# Side-chain swaps in a nanobody modelled against a streptococcal maltose O-acetyltransferase

The nanobody covered a largely helical surface of maltose O-acetyltransferase from Streptococcus mitis, where charged side chains bordered a nonpolar patch and the target's N-terminus lay to one side. All structures and outcomes described here were computed, and none was measured in an experiment.

Target sequence, possibly a single domain of the enzyme: MISEYQKMIAGEVYRPSDPELRALAQASRQKQSAFNKEEDPLKWAEIIKDWFGSTGQNLYINPRLVVNYGVNIHLGENFYSNWNLTMLDVCPIRIGDNAMIGPNCQFLTPLHPLDPQERNSASLLLSEIISGLEEVSLSFLE

Starting nanobody (VHH): QVQLVETGGGLVQPGGSLRLSCTASGFDFGNYWMTWYRQAPGKQRELVAVISRLGSTTNYTDSVRGRFTISRDNTKNMVYLQMNSLKPEDTAVYYCNVVGSDSWGQGTQVTVSS

This is the structural model for those sequences.
Amino acid sequence: MISEYQKMIAGEVYRPSDPELRALAQASRQKQSAFNKEEDPLKWAEIIKDWFGSTGQNLYINPRLVVNYGVNIHLGENFYSNWNLTMLDVCPIRIGDNAMIGPNCQFLTPLHPLDPQERNSASLLLSEIISGLEEVSLSFLE
Amino acid sequence: QVQLVETGGGLVQPGGSLRLSCTASGFDFGNYWMTWYRQAPGKQRELVAVISRLGSTTNYTDSVRGRFTISRDNTKNMVYLQMNSLKPEDTAVYYCNVVGSDSWGQGTQVTVSS
Repeated sequence: MISEYQKMIAGEVYRPSDPELRALAQASRQKQSAFNKEEDPLKWAEIIKDWFGSTGQNLYINPRLVVNYGVNIHLGENFYSNWNLTMLDVCPIRIGDNAMIGPNCQFLTPLHPLDPQERNSASLLLSEIISGLEEVSLSFLE
Repeated sequence: QVQLVETGGGLVQPGGSLRLSCTASGFDFGNYWMTWYRQAPGKQRELVAVISRLGSTTNYTDSVRGRFTISRDNTKNMVYLQMNSLKPEDTAVYYCNVVGSDSWGQGTQVTVSS
């Protein structure tokens, strides 16, 4: 049996409201808040190393950082990012060694196809439906 | 190759406790978030708990919050699930896993019945 988490990272139709996905997202929000409130640069890497799916030993990420889960992010050795990095890691984001990322960069995984029931509700989050390699063709407007 | 061996399951009465253990090998254990999942008969495998790489952040599905505690020992490559106040609906095969992994162990059976 495949969980909604496994569907999400595999690029399959999934339900974002699933309790398992909410638990992972809540854990990520705790980490994101701690990182973005931390003023000691020596502690920034510690938070990321405890948070992201994998990293190298040397990494430096300037706040502010915005991610969905964090656990789906895999960084190589010597990762550097300037301010305002965004990584929407619904699907895995894998970045190799020695990456140097300028300010205000965004890594947006393609949106998965959502479960049609969630897409059609009046309270739909206006989520995009994207495979790992496609732009969402649907408007947020209903 | 990722290898995960779950132990500590058994038969307990409602209100009882069990401590599950998971021995991990074949990867850099301390570099990954770890999870516990469970699968009841006829149901999909569901996440139970998650723990950050160094253990400073945990989270739980609502049905086990306050009763179960996930922990880890990175010096022994082990992750644990302390299960207290067990209920019949906790009956399942329990699996540990690495976030992002599609490799599964055989799991350990937990049965809560009077």

Numbering runs sequentially along each chain, without an antibody scheme. In the starting model, the binder's Trp33 in CDR1 lay against target Ala27, Trp51 and Val71, while CDR2 gathered around target Lys31 and Asp50. Each mutant was built from, and compared with, the best design so far.

## p.Ser101Asn

The p.Ser101Asn swap was predicted to be tolerated, with essentially no change. In CDR3, serine and asparagine alike only grazed target Gln6, so the longer polar side chain apparently found nothing new to hold. Ser101 was kept.

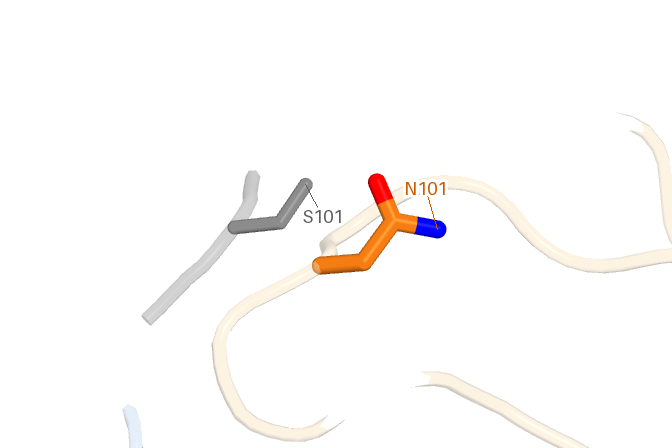
The p.Ser101Asn swap, with no target residue near enough to draw; close-ups show the old side chain in gray, the new one in orange and target residues in blue. Throughout, dashed lines are the polar contacts of just the one model drawn; only those that persist from model to model count as bonds in the text.

## p.Ser52Tyr

With p.Ser52Tyr, the modelled interface deteriorated. Ser52 of CDR2 had rested against target Asp50 and hydrogen-bonded to it, whereas the mutant could not be placed reliably. Tyrosine also has a hydroxyl, but its ring was probably too bulky for this site. Serine stayed.

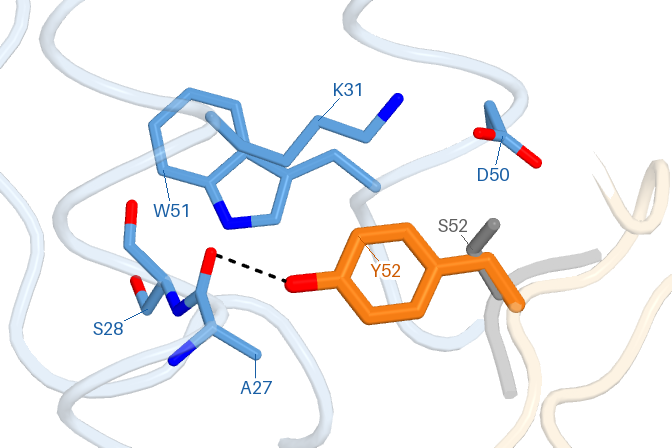
The p.Ser52Tyr swap beside target Ala27, Lys31, Asp50 and Trp51.

## p.Asn31Ala and p.Gly55Leu

The mutant combining p.Asn31Ala and p.Gly55Leu was inferior by the score and was discarded. The binder's Asn31 (CDR1) had only brushed target Gly53 and Ser54, and its Gly55 (CDR2) had just reached target Asp50. Such faint contacts did not explain why the mutant's placement became uncertain. Replacing glycine can strain a loop, but neither swap was tested alone.

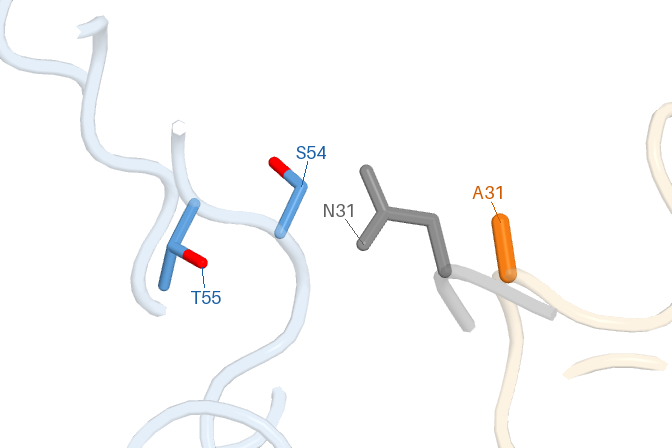
The p.Asn31Ala swap near target Ser54 and Thr55.

## p.Leu54Arg and p.Ser56Glu

Together, p.Leu54Arg and p.Ser56Glu made the modelled interaction stronger. Arg54 kept leucine's backbone hydrogen bond and contact with target Asp50, while adding a salt bridge to Glu46 and contact with Lys49. Glu56 traded serine's hydrogen bonds to target Lys31 and Asp50 for a salt bridge with Lys31, although it brought a negative charge close to Asp50.

Pairing opposite charges plausibly outweighed that repulsion, but the credit could not be divided between the two CDR2 swaps. Both were carried forward.

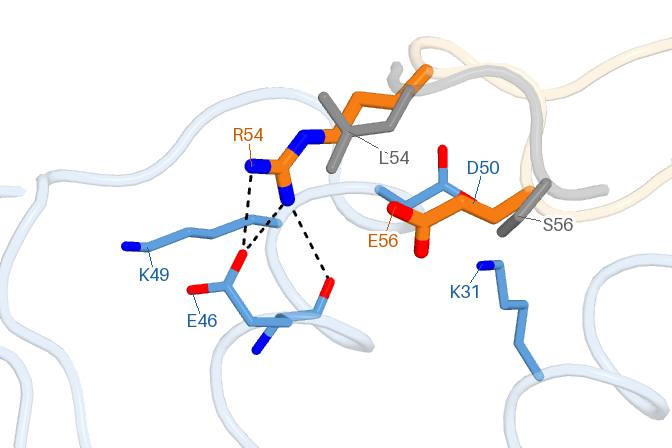
The p.Leu54Arg and p.Ser56Glu swaps with target Lys31, Glu46, Lys49 and Asp50.

## p.Trp33Met

The p.Trp33Met mutant was expected to be a much weaker binder. Trp33 had covered target Leu24, Ala27, Trp51 and Val71, and with methionine no dependable arrangement emerged. A thin, flexible side chain, although nonpolar, presumably could not replace the broad indole ring across this patch. Tryptophan was retained.

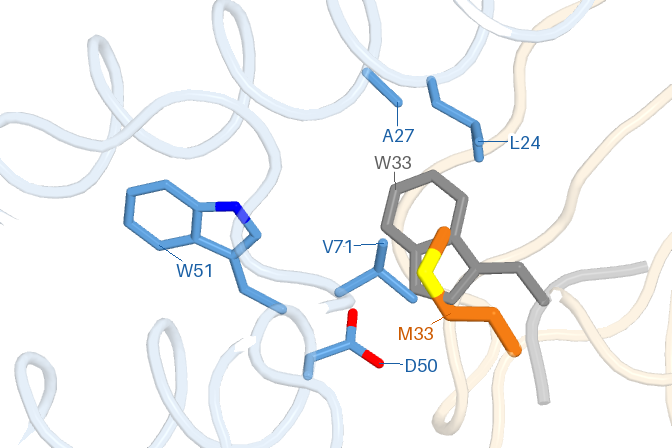
The p.Trp33Met swap facing target Leu24, Ala27, Trp51 and Val71.

## p.Arg53Asn

The p.Arg53Asn swap was predicted to be damaging and was dropped. Arg53 in CDR2 had hydrogen-bonded to the backbone of target Lys49 and Phe52; the mutant's position on the target was unresolved. Asparagine can donate hydrogen bonds too, but it is neutral and may have been too short to reach those carbonyl groups.

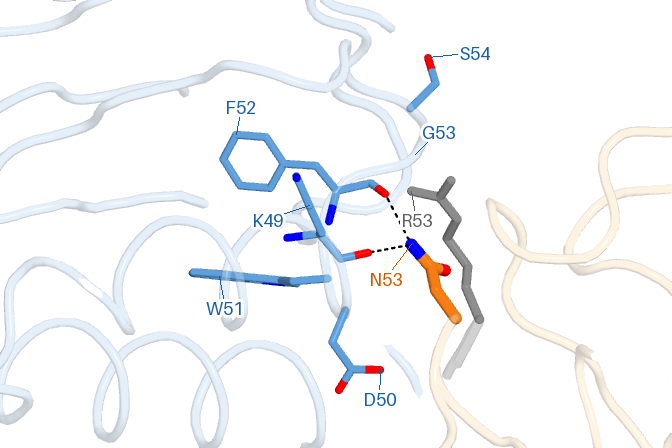
The p.Arg53Asn swap alongside target residues Lys49 to Ser54.

## p.Arg53Lys

The modelled interface improved with p.Arg53Lys. Lysine preserved the hydrogen bonds to the backbone of target Lys49 and Phe52, and it also lay against Asp50 and bonded to it through its own backbone. Nearby, the binder's Asn59 switched its hydrogen bond from target Gln26 to Gln30, and the backbone of binder Thr58 also bonded to Gln30.

Lysine retains length and positive charge with a smaller tip, which may have let the loop settle more closely. This mutant became the best design so far.

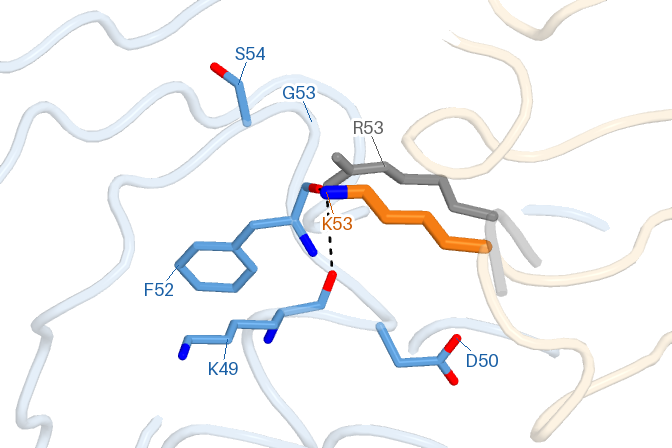
The p.Arg53Lys swap with target Lys49, Asp50, Phe52 and Gly53.

## p.Lys53Tyr

Introducing p.Lys53Tyr made the modelled interaction far weaker. Lysine's hydrogen bonds to target Lys49, Asp50 and Phe52 gave way to a complex that could not be modelled with confidence. Taken with the asparagine result, this suggested that the site called for a flexible, positively charged donor, and that length alone was insufficient. Lys53 remained.

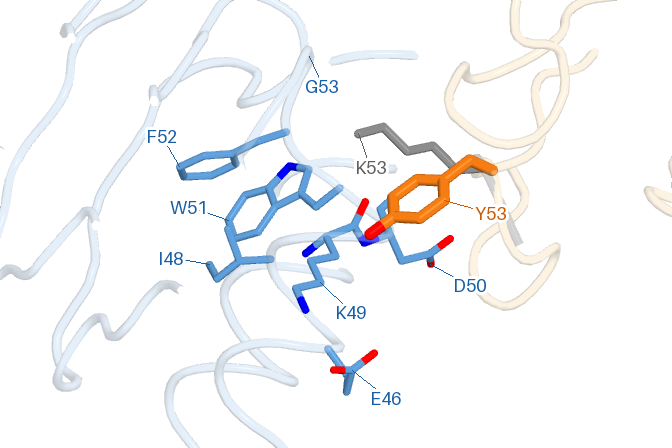
The p.Lys53Tyr variant laid onto the earlier design's pose, near target Glu46, Lys49, Asp50 and Phe52.

## p.Glu56Asp

By the score, p.Glu56Asp was inferior to the best design so far. Aspartate lost the salt bridge to target Lys31 yet still lay against the similarly charged Asp50. Shortening the side chain by one methylene thus appeared to remove the attraction while leaving the repulsion. Glu56 was kept.

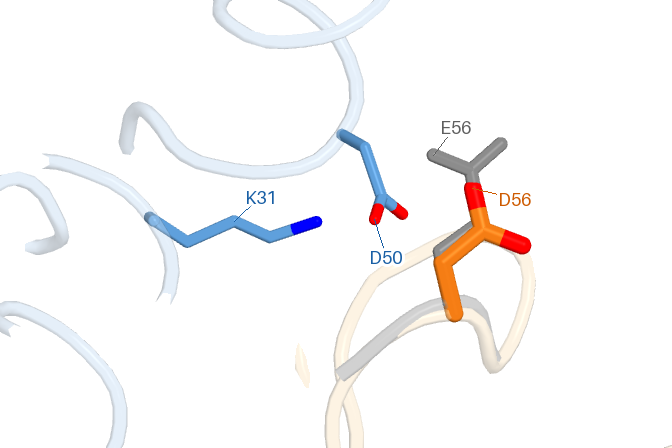
The p.Glu56Asp swap with target Lys31 and Asp50.

## p.Thr57Arg

The p.Thr57Arg swap was predicted to be severely damaging. Thr57 in CDR2 had nestled against target Ala27, Gln30 and Lys31, with a hydrogen bond to the lysine. The mutant had no well-defined binding mode, perhaps because arginine both crowded the helix and set a positive charge beside Lys31. The swap was not adopted.

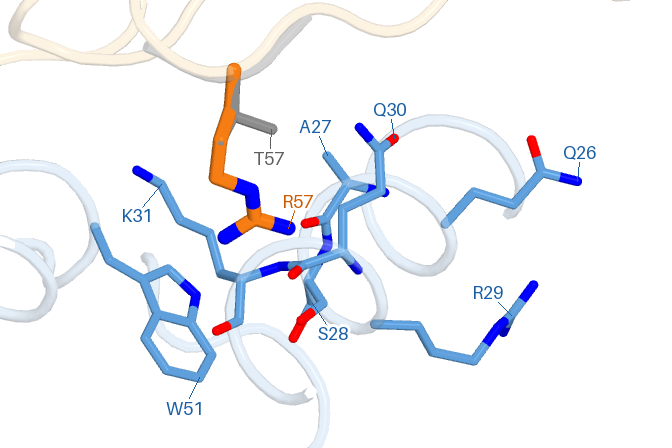
The p.Thr57Arg variant laid onto the earlier design's pose, beside target Ala27, Gln30, Lys31 and Trp51.

## p.Trp33Phe and p.Ser52Arg

When p.Trp33Phe was paired with p.Ser52Arg, the modelled interface deteriorated sharply. Trp33 had contacted target Ala27, Trp51 and Val71 and bonded to the Trp51 backbone, while Ser52 had bonded to Asp50. The mutant could not be positioned reliably. Phenylalanine lacks the indole NH and arginine is far larger than serine, so either could have been responsible. Neither was kept.

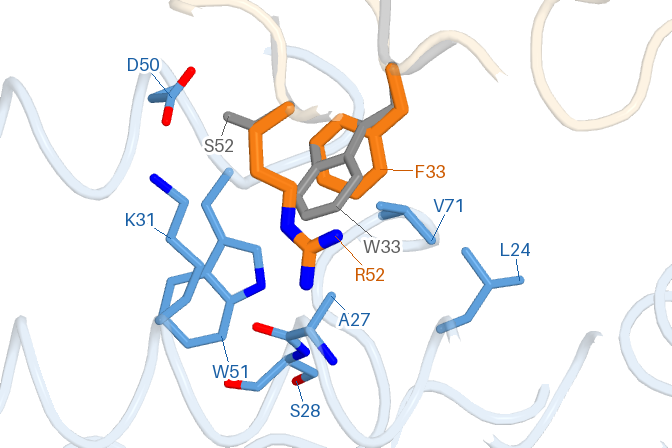
The p.Trp33Phe and p.Ser52Arg variant laid onto the earlier design's pose, with target Ala27, Lys31, Asp50, Trp51 and Val71.

## p.Asn59Val

The p.Asn59Val swap was predicted to be advantageous. This CDR2 position gave up a hydrogen bond to target Gln30 and instead fitted against Ala23, Gln26 and Ala27. The binder's Thr57 and Thr58 also lost their links to Gln30, while framework Leu47 gained contact with target Pro19.

A compact nonpolar side chain on an alanine-bearing helix face was apparently worth more than those polar contacts. Val59 was carried forward.

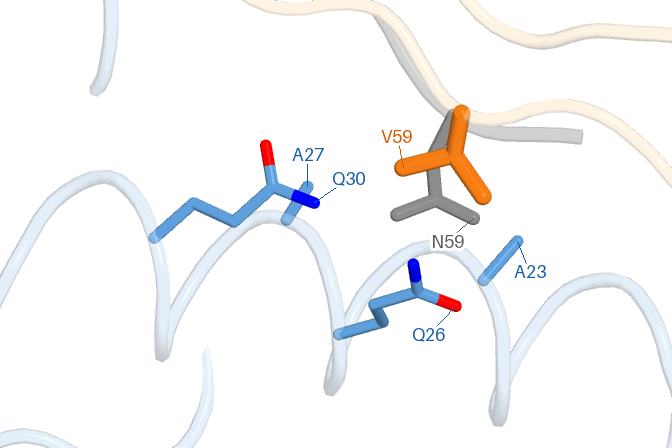
The p.Asn59Val swap against target Ala23, Gln26, Ala27 and Gln30.

## p.Ser52Tyr and p.Asp102Tyr

Combining p.Ser52Tyr with p.Asp102Tyr gave a mutant that was far inferior by the score. Ser52 had bonded to target Asp50, and Asp102 in CDR3 had only skimmed target Met1; with both tyrosines, the placement was uncertain. Because p.Ser52Tyr had already been unfavorable alone, the result said little about tyrosine at position 102. The pair was set aside.

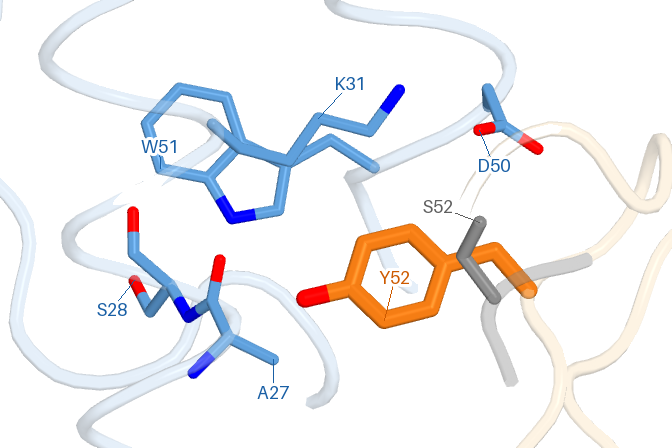
The p.Ser52Tyr swap from this pair, near target Ala27, Lys31, Asp50 and Trp51.

## p.Asp102Leu

The p.Asp102Leu mutant was expected to be a stronger binder. Where aspartate had hardly reached target Met1, leucine lay along Met1, Ile2 and Ser3. Matching this largely nonpolar N-terminus with an aliphatic side chain probably extended the buried surface. The mutant became the best design so far.

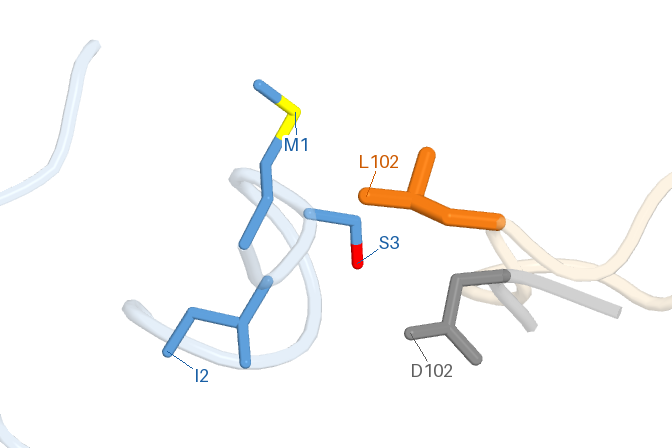
The p.Asp102Leu swap beside target Met1, Ile2 and Ser3.

## p.Ser52Pro

With p.Ser52Pro, the modelled interaction became much weaker. Proline touched target Lys31 but made no hydrogen bond to Asp50. The binder's Lys53 gained a bond to the backbone of target Lys49 but lost its backbone bond to Asp50, Glu56 lost its salt bridge to Lys31, and Thr57 lost contact with Ala27. The rigid ring, lacking a hydroxyl, seemed to unsettle much of CDR2. Serine was retained.

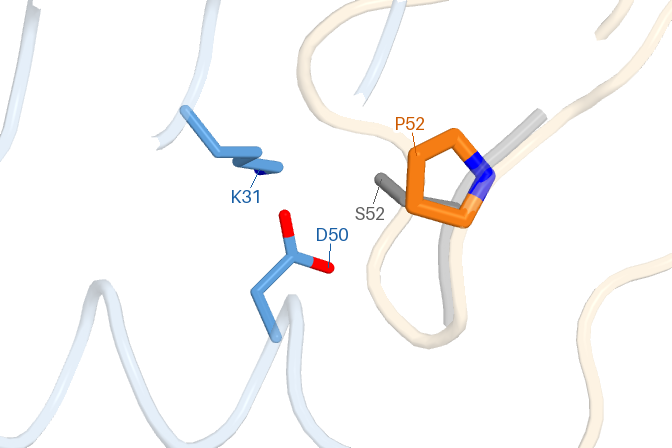
The p.Ser52Pro swap with target Lys31 and Asp50.

## p.Ser52Asn

The p.Ser52Asn swap was predicted to be highly damaging. Asparagine still hydrogen-bonded to target Asp50 and even added a bond to its backbone. However, the binder's Trp33 lost both its packing and its hydrogen bond with target Trp51, and Lys53 lost its backbone bond to Asp50. New contacts of binder Val50 with target Ala23, and binder Val99 with target Glu20, did not compensate.

Even a modest enlargement at position 52 therefore appeared to displace important neighbors. Ser52 stayed.

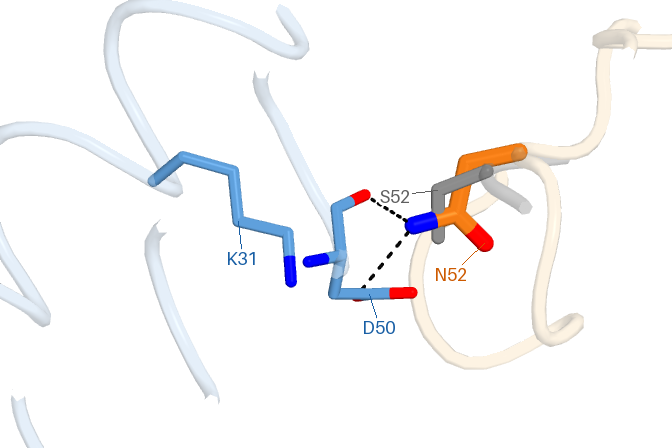
The p.Ser52Asn swap with target Lys31 and Asp50.

## p.Leu102Ile

The p.Leu102Ile mutant scored about the same as the best design so far. Isoleucine kept contact with target Met1 and Ser3 but not Ile2, suggesting that nonpolar character mattered more here than exact branching. Leu102 was left in place.

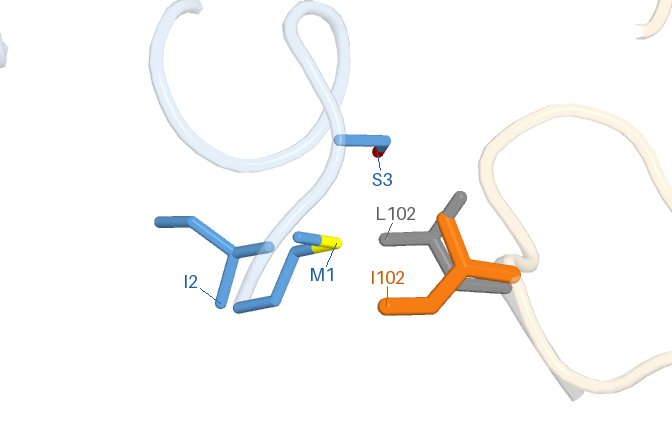
The p.Leu102Ile swap beside target Met1, Ile2 and Ser3.

## The resulting design

The best design overall carried p.Arg53Lys, p.Leu54Arg, p.Ser56Glu, p.Asn59Val and p.Asp102Leu. It was far superior to the starting nanobody by the score, and its interface was predicted with confidence.

Final sequence: QVQLVETGGGLVQPGGSLRLSCTASGFDFGNYWMTWYRQAPGKQRELVAVISKRGETTVYTDSVRGRFTISRDNTKNMVYLQMNSLKPEDTAVYYCNVVGSLSWGQGTQVTVSS

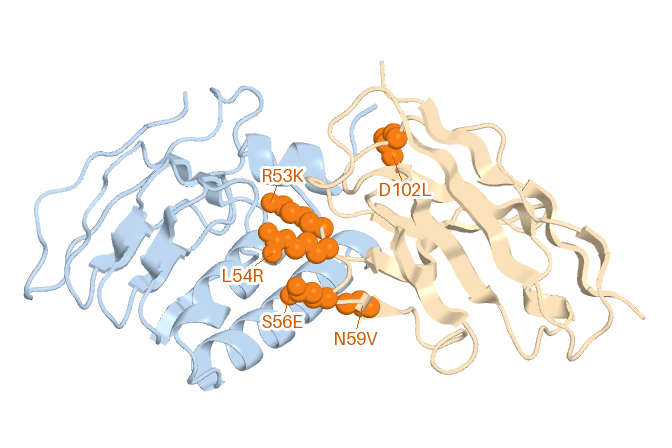
The whole final complex, with the target in pale blue, the binder in pale orange and side chains that differ from the start as orange spheres.

## What the predictions favored on this target

The predictions favored an interface centered on binder Trp33 and CDR2. Position 33 called for a broad indole over target Leu24, Ala27, Trp51 and Val71, and position 52 for a small serine bonded to Asp50. Position 53 did best with lysine directed at the target's backbone. Arg54 and Glu56, introduced together, paired with target Glu46 and Lys31, while a compact Thr57 sat against Ala27 and Lys31.

Around this core, aliphatic side chains were preferred: valine at position 59 against target Ala23, Gln26 and Ala27, and leucine or isoleucine at position 102 against the N-terminus. The binder's Tyr37, Leu47, Val99 and Gly100 also contacted the target but were never varied.

The predictions argued against methionine at position 33, anything larger or more rigid than serine at 52, neutral replacements at 53, a shorter acid at 56 and arginine at 57. An added hydrogen bond was not favored when it came at the expense of neighboring contacts.